Interviewer: The target is a cyclic nucleotide-binding/CBS domain-containing protein from Salinibaculum, possibly just one domain of it. What is the site like?

Designer: It is mostly helical, with hydrophobic patches among charged side chains. All structures and outcomes here are computed, and none has been measured.

Interviewer: The target sequence is: MIPLAVECAMSSPVQTVTAECSAVEAAQRMRADGVGSLVVRDDTDAIAGLVTQSDIIEVLAAGADMATTTVADLMSSPVVTVGSDDRILAAAELMKNNSVRRLPVVDDGELVGIVTTTDLTHYLPRLRGTILRNRPELNPPVTQ

The starting 89-residue minibinder is: SKRDKELMKAALASLKTINSNFAKDKAAVEKGINDMQKYLDLLENSEEYKEEVEDLKEILAIYKILFSMLVPDPHVVFTPAELEELQNQ

The predicted pose of the binder on its target:
Amino acid sequence: MIPLAVECAMSSPVQTVTAECSAVEAAQRMRADGVGSLVVRDDTDAIAGLVTQSDIIEVLAAGADMATTTVADLMSSPVVTVGSDDRILAAAELMKNNSVRRLPVVDDGELVGIVTTTDLTHYLPRLRGTILRNRPELNPPVTQ
Amino acid sequence: SKRDKELMKAALASLKTINSNFAKDKAAVEKGINDMQKYLDLLENSEEYKEEVEDLKEILAIYKILFSMLVPDPHVVFTPAELEELQNQ
Repeated sequence: MIPLAVECAMSSPVQTVTAECSAVEAAQRMRADGVGSLVVRDDTDAIAGLVTQSDIIEVLAAGADMATTTVADLMSSPVVTVGSDDRILAAAELMKNNSVRRLPVVDDGELVGIVTTTDLTHYLPRLRGTILRNRPELNPPVTQ
Repeated sequence: SKRDKELMKAALASLKTINSNFAKDKAAVEKGINDMQKYLDLLENSEEYKEEVEDLKEILAIYKILFSMLVPDPHVVFTPAELEELQNQ
């Protein structure tokens, strides 16, 4: 069986911020952690939104004062999520149908990861190797 | 402010990297579509590889969705539409 569950392609741990975080702090956090997005949590630890590099760039291009702009001001809400056991195809369909490139992964109300179009683009080529290992007759002959 | 100017410079550099990465991702997704289609052509109607055929069809469907979400390869200058598409990443 080729591994086609969200957990196989998702990123963990997922980076989070509070809604009161400034846009400058969020941008610095994305750079420091090497991520393109942060999941926004409210004071109950629930998922309140999603903020991306593109959100920051749009606000900056519009001339907003980045020091006074908060994550709450620029985040996307409500968020569309998937479960770790969901099929990658279902996640990709959700991304397309909701015009989003990232989905927080939630199991039993708990944030366990994030899956992105970039994750999928990089994961799927690895499955070619899995297919060929399981079916070597589909590969060109190799001398051992 | 000085901090805002530095952040703007970093954001514009990030946009250039994002644009370069779209071309690579589009080529990789196109190759993925072609590879999966080639395997499906080899295994069409195979009873022996029935499970592999279903997995390959699913992988192909995922690749086609990813391809549909990629913007066209932009020039070094983004259009307003391209900036809006990048916003949804």

I'll spell out binder residues and use three-letter names for the target's. The first step changes isoleucine 59 to glutamine, glutamate 85 to aspartate and asparagine 88 to glutamine. Only the isoleucine, in helix 3, has steady contacts, with Ile2 and Leu127. Is this a better binder?

Designer: Yes, far better in the prediction, so these replacements carry forward. The pose shifts, and glutamine 59 lies against Leu124 and Leu127, hydrogen-bonding to the Leu124 backbone. That bond may help, though it isn't isolated from the other replacements, which remain off the interface.

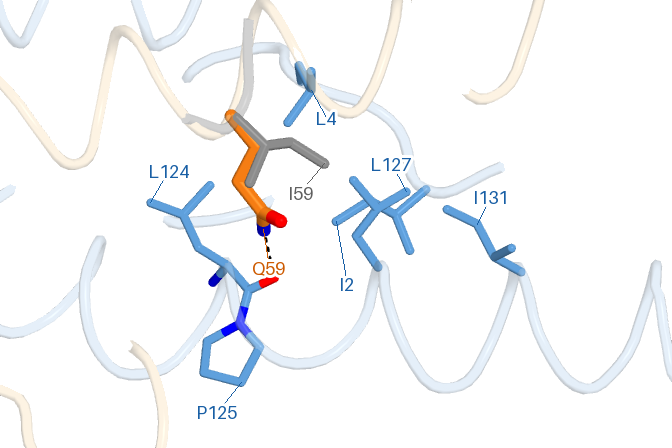
Isoleucine 59 to glutamine near Leu124 and Leu127, with the old side chain gray, the new orange and target residues blue. Only one of the repeated predictions is pictured each time, with dashes for its possible hydrogen bonds; some don't hold up in repeat predictions, and the text doesn't count them.

Interviewer: Next come lysine 16 to tyrosine, tyrosine 63 to leucine, valine 71 to serine and glutamate 82 to methionine. The originals meet Arg128, Leu124, Arg101 and, faintly, Ile57, respectively. Should I expect a boost?

Designer: No, expect little change, so we keep the best design so far. Positions 16 and 63 retain their partners, while 71 and 82 lose theirs. Leu124 apparently accepts a nonaromatic neighbor.

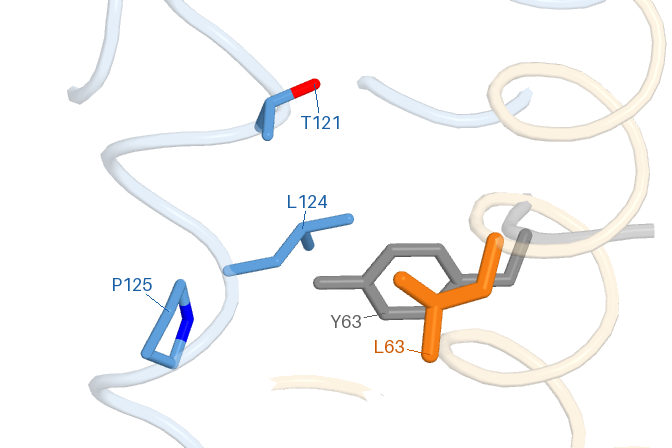
Tyrosine 63 to leucine beside Leu124.

Interviewer: Take glutamate 52 to methionine, tyrosine 63 to methionine, methionine 69 to histidine and glutamine 89 to histidine. The glutamate pairs with Arg135, the tyrosine touches Leu124, the methionine meets Met95, Lys96 and Arg101, and the glutamine is free. Weaker or stronger?

Designer: Weaker, the model suggests. Histidine 89 reaches Leu60 and Met66, but position 52 loses its salt bridge and histidine 69 keeps only Lys96. Those losses probably outweigh the gain.

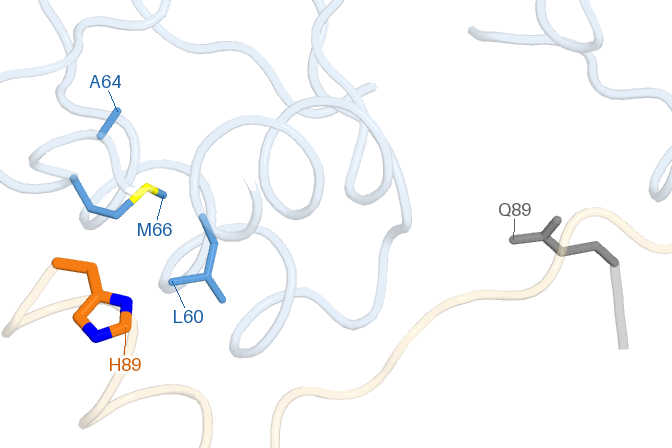
Glutamine 89 to histidine near Leu60 and Met66, with the old binder laid onto the new pose.

Interviewer: Now lysine 2 to arginine, asparagine 19 to aspartate, glutamate 51 to glutamine and isoleucine 62 to threonine. The lysine is free, the asparagine touches Pro125, the glutamate grazes Met1, and the isoleucine meets Ile88, Leu89 and Leu124. Is this stronger?

Designer: Yes, it is predicted stronger and becomes the best design so far. Aspartate 19 stays on Pro125, and threonine 62 keeps only Leu124. Alanine 61 now meets Leu89, and serine 68 hydrogen-bonds to Lys96. Perhaps the smaller threonine lets helix 3 settle, but the credit is shared.

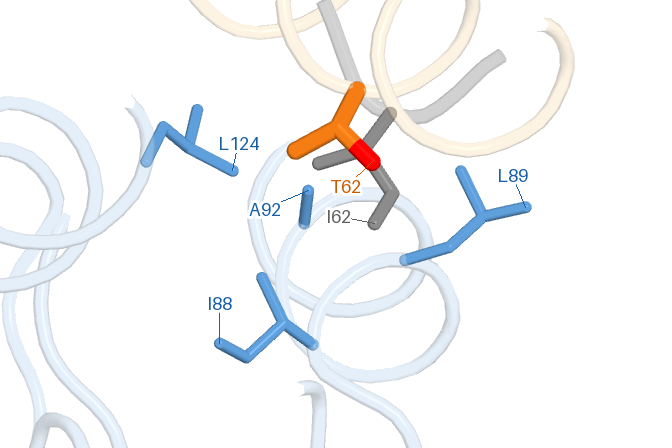
Isoleucine 62 to threonine among Ile88, Leu89 and Leu124.

Interviewer: Consider phenylalanine 22 to leucine, tyrosine 49 to tryptophan and aspartate 55 to isoleucine. The phenylalanine touches Thr121 and the aspartate Leu127. The tyrosine, in a loop, rests against Arg135 and Leu138 and hydrogen-bonds to Glu137. Does this beat the best design so far?

Designer: No, it is modelled as poorer. The pose shifts, isoleucine 55 meets Ile2 instead, and tryptophan keeps its neighbors without the hydrogen bond. Backbone hydrogen bonds involving Arg128 and Arg135 also disappear, which may matter more.

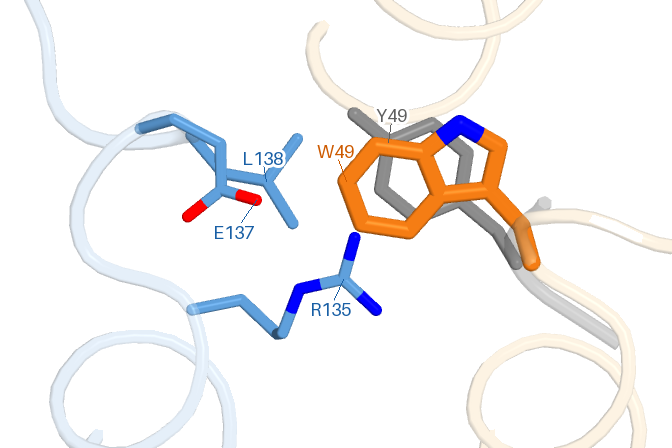
Tyrosine 49 to tryptophan beside Arg135, Glu137 and Leu138.

Interviewer: What about lysine 9 to valine, phenylalanine 78 to tyrosine and glutamine 89 to leucine? The lysine touches Leu138, the phenylalanine Ile57, and the glutamine nothing. Will binding improve?

Designer: No change is expected, and they aren't adopted. Valine still meets Leu138, while neither other replacement holds a contact. The Ile57 contact seems dispensable.

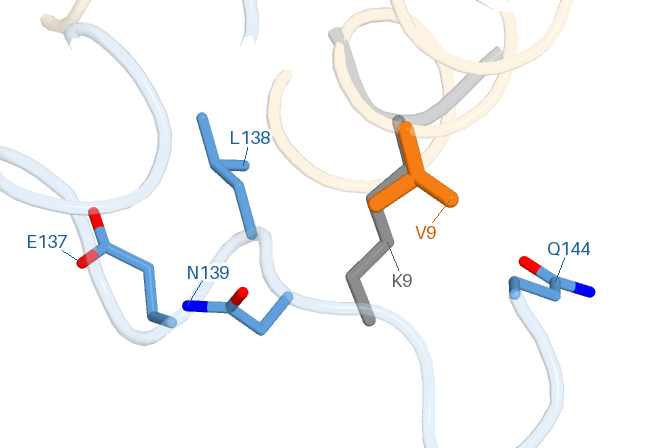
Lysine 9 to valine near Leu138.

Interviewer: Next are aspartate 55 to glutamate, glutamate 58 to valine, tyrosine 63 to phenylalanine and glutamine 89 to histidine. The aspartate touches Leu127, the glutamate Arg87 and Leu89, and the tyrosine Leu124, while the glutamine is free. A weaker or stronger partner?

Designer: Much weaker, by prediction. The packing partners remain, but valine cannot keep the salt bridge to Arg87, which is the likeliest cause.

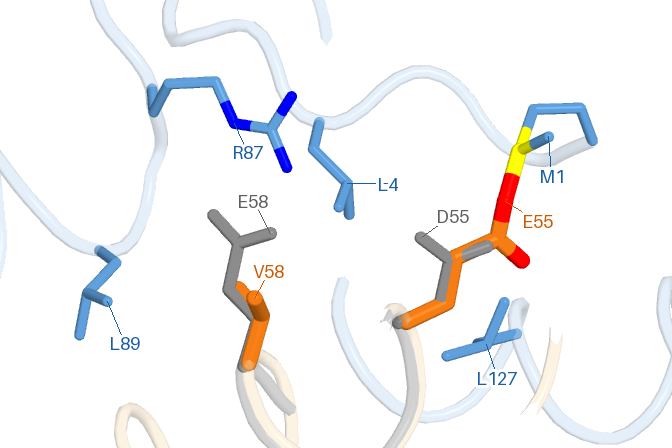
Glutamate 58 to valine and aspartate 55 to glutamate near Arg87, Leu89 and Leu127.

Interviewer: Then aspartate 19 to isoleucine, glutamate 52 to valine, leucine 56 to phenylalanine and isoleucine 65 to valine. The originals meet, in order, Pro125; Ile131 and Arg135; Ile131; and Ala92, Glu93 and Lys96. Is this a stronger binder?

Designer: No, it is computed to be far weaker. Those neighbors stay and isoleucine 19 adds Arg128, but the Arg135 salt bridge goes. Hydrophobic packing apparently cannot make up for removing acids near these arginines.

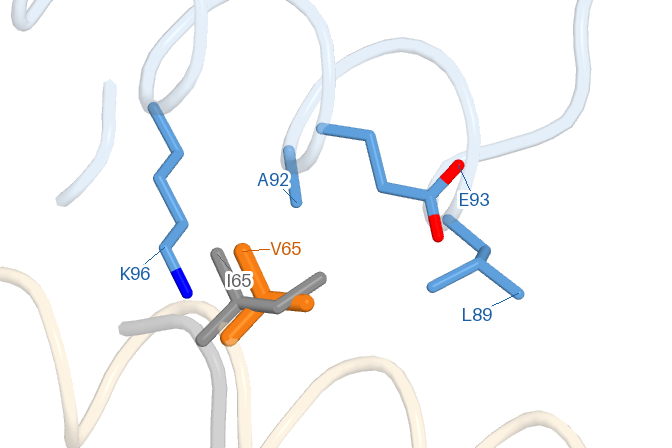
Isoleucine 65 to valine beside Ala92, Glu93 and Lys96.

Interviewer: Take phenylalanine 22 to tyrosine, glutamate 52 to tyrosine, methionine 69 to glutamate and phenylalanine 78 to leucine. The phenylalanines touch Thr121 and Ile57, the glutamate pairs with Arg135, and the methionine meets Met95, Lys96, Thr117 and Arg101. Is that better?

Designer: No, the prediction is poorer. Tyrosine 52 lies against Arg135 without a charge to pair, and glutamate 69 loses every steady contact, probably being too polar for the patch around Met95.

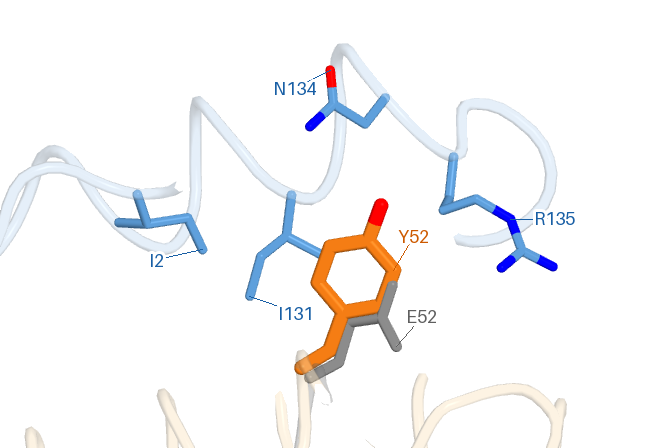
Glutamate 52 to tyrosine beside Ile131 and Arg135.

Interviewer: Now lysine 9 to tyrosine, aspartate 19 to phenylalanine, glutamate 48 to tyrosine and isoleucine 65 to tryptophan. The first three touch Leu138, Pro125 and Arg135 respectively, and the isoleucine meets Ala92, Glu93 and Lys96. Should binding rise?

Designer: No, expect a steep decline. The binder cannot be placed reliably, so new contacts are unknown. So many large rings may crowd the interface.

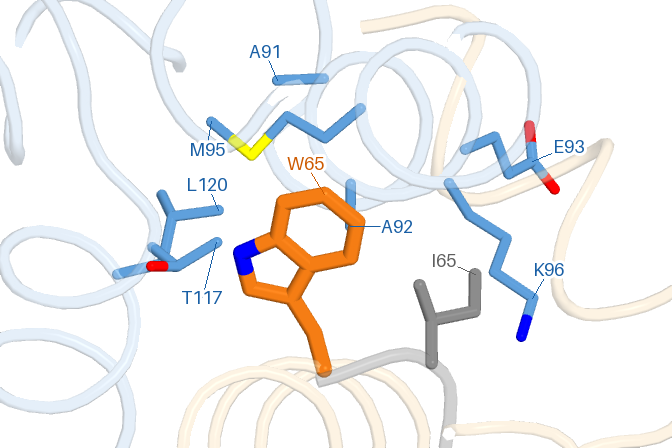
Isoleucine 65 to tryptophan near Ala92, Glu93 and Lys96, with the variant laid onto the earlier pose.

Interviewer: Consider lysine 9 to methionine, leucine 66 to valine, phenylalanine 78 to asparagine and glutamine 87 to methionine. The originals touch Leu138; Thr117 and Leu120; Ile57; and, lightly, Gln28 and Arg31. Weaker or stronger?

Designer: It appears weaker in the model. Positions 78 and 87 lose contact, and valine 66 keeps only Leu120, perhaps being too short to span that patch.

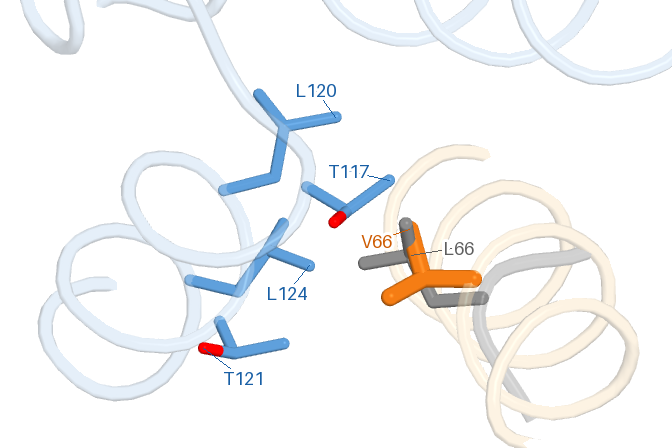
Leucine 66 to valine near Thr117 and Leu120.

Interviewer: Next, leucine 56 to aspartate, glutamate 58 to alanine and leucine 83 to glutamine. Leucine 56 rests on Ile131, the glutamate meets Arg87 and Leu89, and leucine 83 has no steady partner. Is this stronger?

Designer: No, predicted binding is much weaker. The pose shifts, aspartate only brushes Ile131, and alanine loses its partners. Both the missing salt bridge and a charge beside hydrophobic Ile131 plausibly hurt.

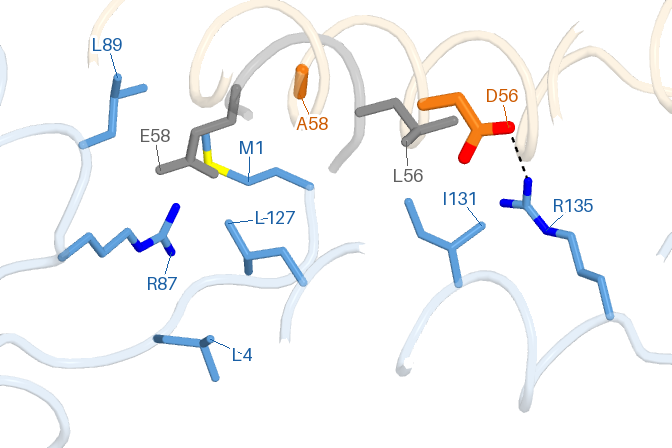
Glutamate 58 to alanine and leucine 56 to aspartate near Arg87, Leu89 and Ile131.

Interviewer: What of phenylalanine 22 to serine, methionine 69 to tryptophan and leucine 70 to tyrosine? The phenylalanine touches Thr121, the methionine sits among Met95, Lys96, Thr117 and Arg101, and the leucine has no steady partner. Is it better?

Designer: No, it is modelled as far poorer. Serine loses Thr121, and tyrosine merely grazes Arg101. Tryptophan loses Thr117 and the backbone hydrogen bond with Arg101, possibly because of its bulk.

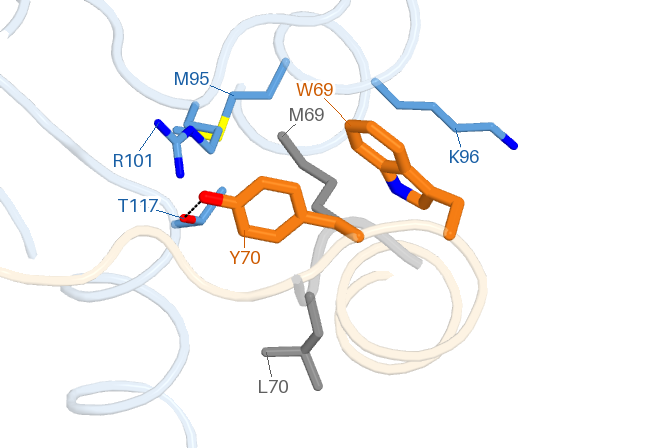
Methionine 69 to tryptophan and leucine 70 to tyrosine near Met95, Lys96 and Arg101, with the old binder laid onto the new pose.

Interviewer: Take tyrosine 49 to phenylalanine, alanine 61 to phenylalanine, serine 68 to tryptophan and methionine 69 to leucine. The tyrosine hydrogen-bonds to Glu137 and the serine to Lys96, the alanine touches Leu89, and the methionine occupies the Met95 patch. Should I expect a boost?

Designer: No, expect about the same, so the best design so far stands. Both hydrogen bonds go, but the rings rest on Arg135, Leu138, Leu89 and Lys96, perhaps compensating. Leucine 69 preserves the Met95 contact and the backbone bond with Arg101.

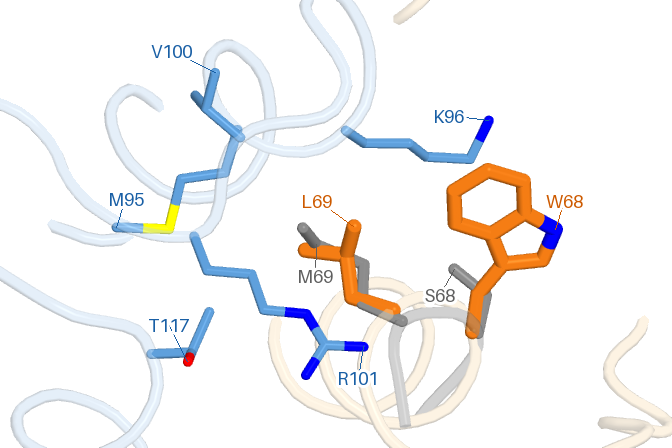
Methionine 69 to leucine and serine 68 to tryptophan near Met95, Lys96 and Arg101.

Interviewer: Now aspartate 19 to serine, serine 68 to glutamate and leucine 86 to phenylalanine, which start out against Pro125, Lys96 and Leu60 respectively. A weaker or stronger partner?

Designer: Weaker, as computed. Serine stays on Pro125, glutamate forms a salt bridge with Lys96, and phenylalanine moves to Arg101 and Thr118. These contacts don't readily explain the decline.

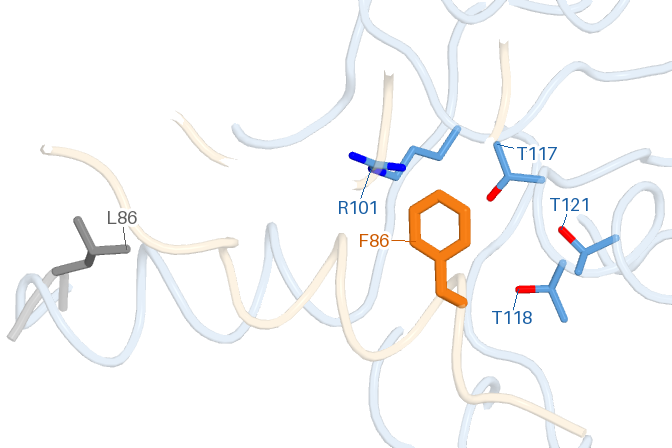
Leucine 86 to phenylalanine near Arg101 and Thr118, with the old binder laid onto the new pose.

Interviewer: Then tyrosine 49 to glutamate, leucine 70 to phenylalanine and glutamine 87 to serine. The tyrosine meets Arg135, Glu137 and Leu138, the leucine nothing steadily, and the glutamine skims Gln28 and Arg31. Is it stronger?

Designer: No, it is predicted to be far weaker. Glutamate 49 pairs with Arg135 but loses Leu138, and neighboring contacts loosen. Since the phenylalanine 49 variant holds level, the ring probably matters more than its hydroxyl.

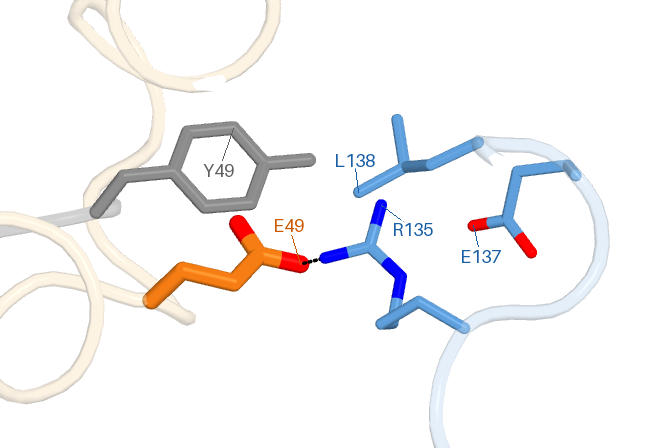
Tyrosine 49 to glutamate beside Arg135, Glu137 and Leu138.

Interviewer: Consider leucine 15 to tyrosine, tyrosine 49 to asparagine and threonine 62 to methionine. The leucine touches Arg128, the tyrosine Arg135, Glu137 and Leu138, and the threonine Leu124. Is this better?

Designer: No, the prediction is far poorer and gives no trustworthy arrangement to inspect. Losing the ring at 49 or adding bulk at 15 and 62 could be responsible.

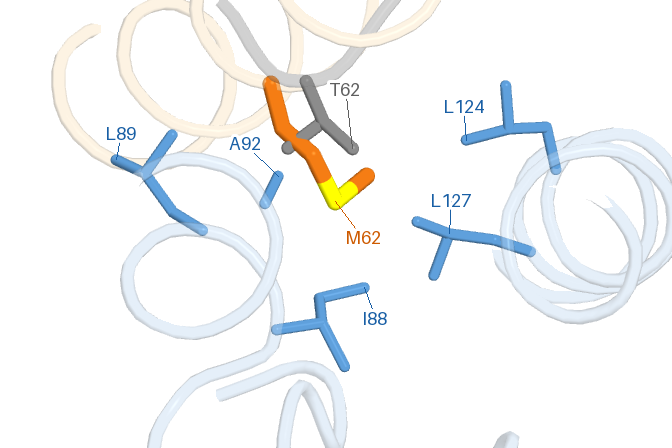
Threonine 62 to methionine near Ile88, Leu89 and Leu124.

Interviewer: Take lysine 9 to glutamate, phenylalanine 22 to isoleucine and glutamate 52 to methionine. The originals touch Leu138; Thr121; and Ile131 and Arg135. Will binding improve?

Designer: No, expect a large decline. Positions 9 and 22 keep their partners, but methionine trades Arg135 for Leu138, and the binder's adjacent loop loses hydrogen bonds to Arg135 and Glu137. The missing salt bridge is again a likely contributor.

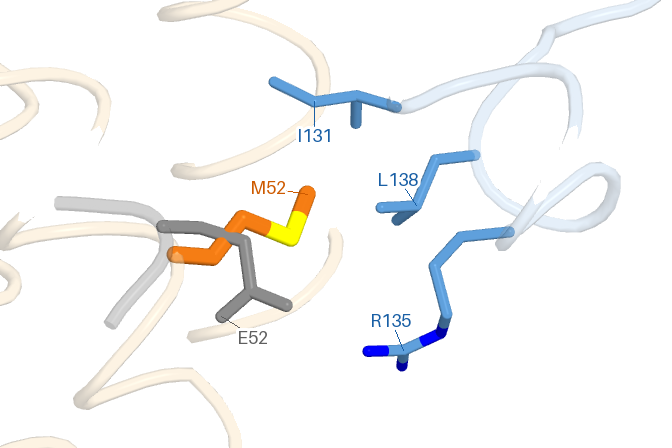
Glutamate 52 to methionine near Ile131, Arg135 and Leu138.

Interviewer: Which design is best overall?

Designer: The one combining the first and fourth steps, with a confidently modelled interface and far better predicted binding than the start.

Its sequence is: SRRDKELMKAALASLKTIDSNFAKDKAAVEKGINDMQKYLDLLENSEEYKQEVEDLKEQLATYKILFSMLVPDPHVVFTPAELEDLQQQ

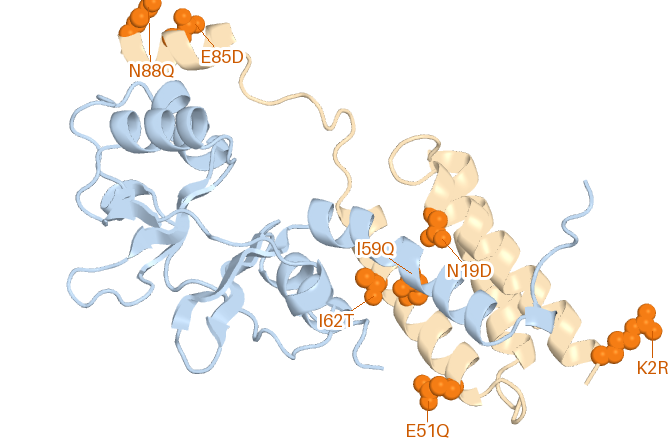
The final complex, with the target pale blue, the binder pale orange and side chains that differ from the start as orange spheres.

Interviewer: What does this target want from a binder?

Designer: With replacements always grouped, each preference is an inference, but the predictions favor an interface carried by helix 3. Glutamates 52 and 58 pair with Arg135 and Arg87, glutamine 59 bonds to the Leu124 backbone, and a small threonine sits at 62. Aliphatic side chains at 56, 65 and 66 cover Ile131, Ala92 and Leu120, and methionine or leucine at 69 meets Met95.

Elsewhere they favor tyrosine or phenylalanine at 49, and keeping aspartate 19 and phenylalanine 22. They disfavor removing either glutamate's charge, putting acids at 49, 56 or 69, shortening leucine 66, and placing tryptophan at 65 or 69.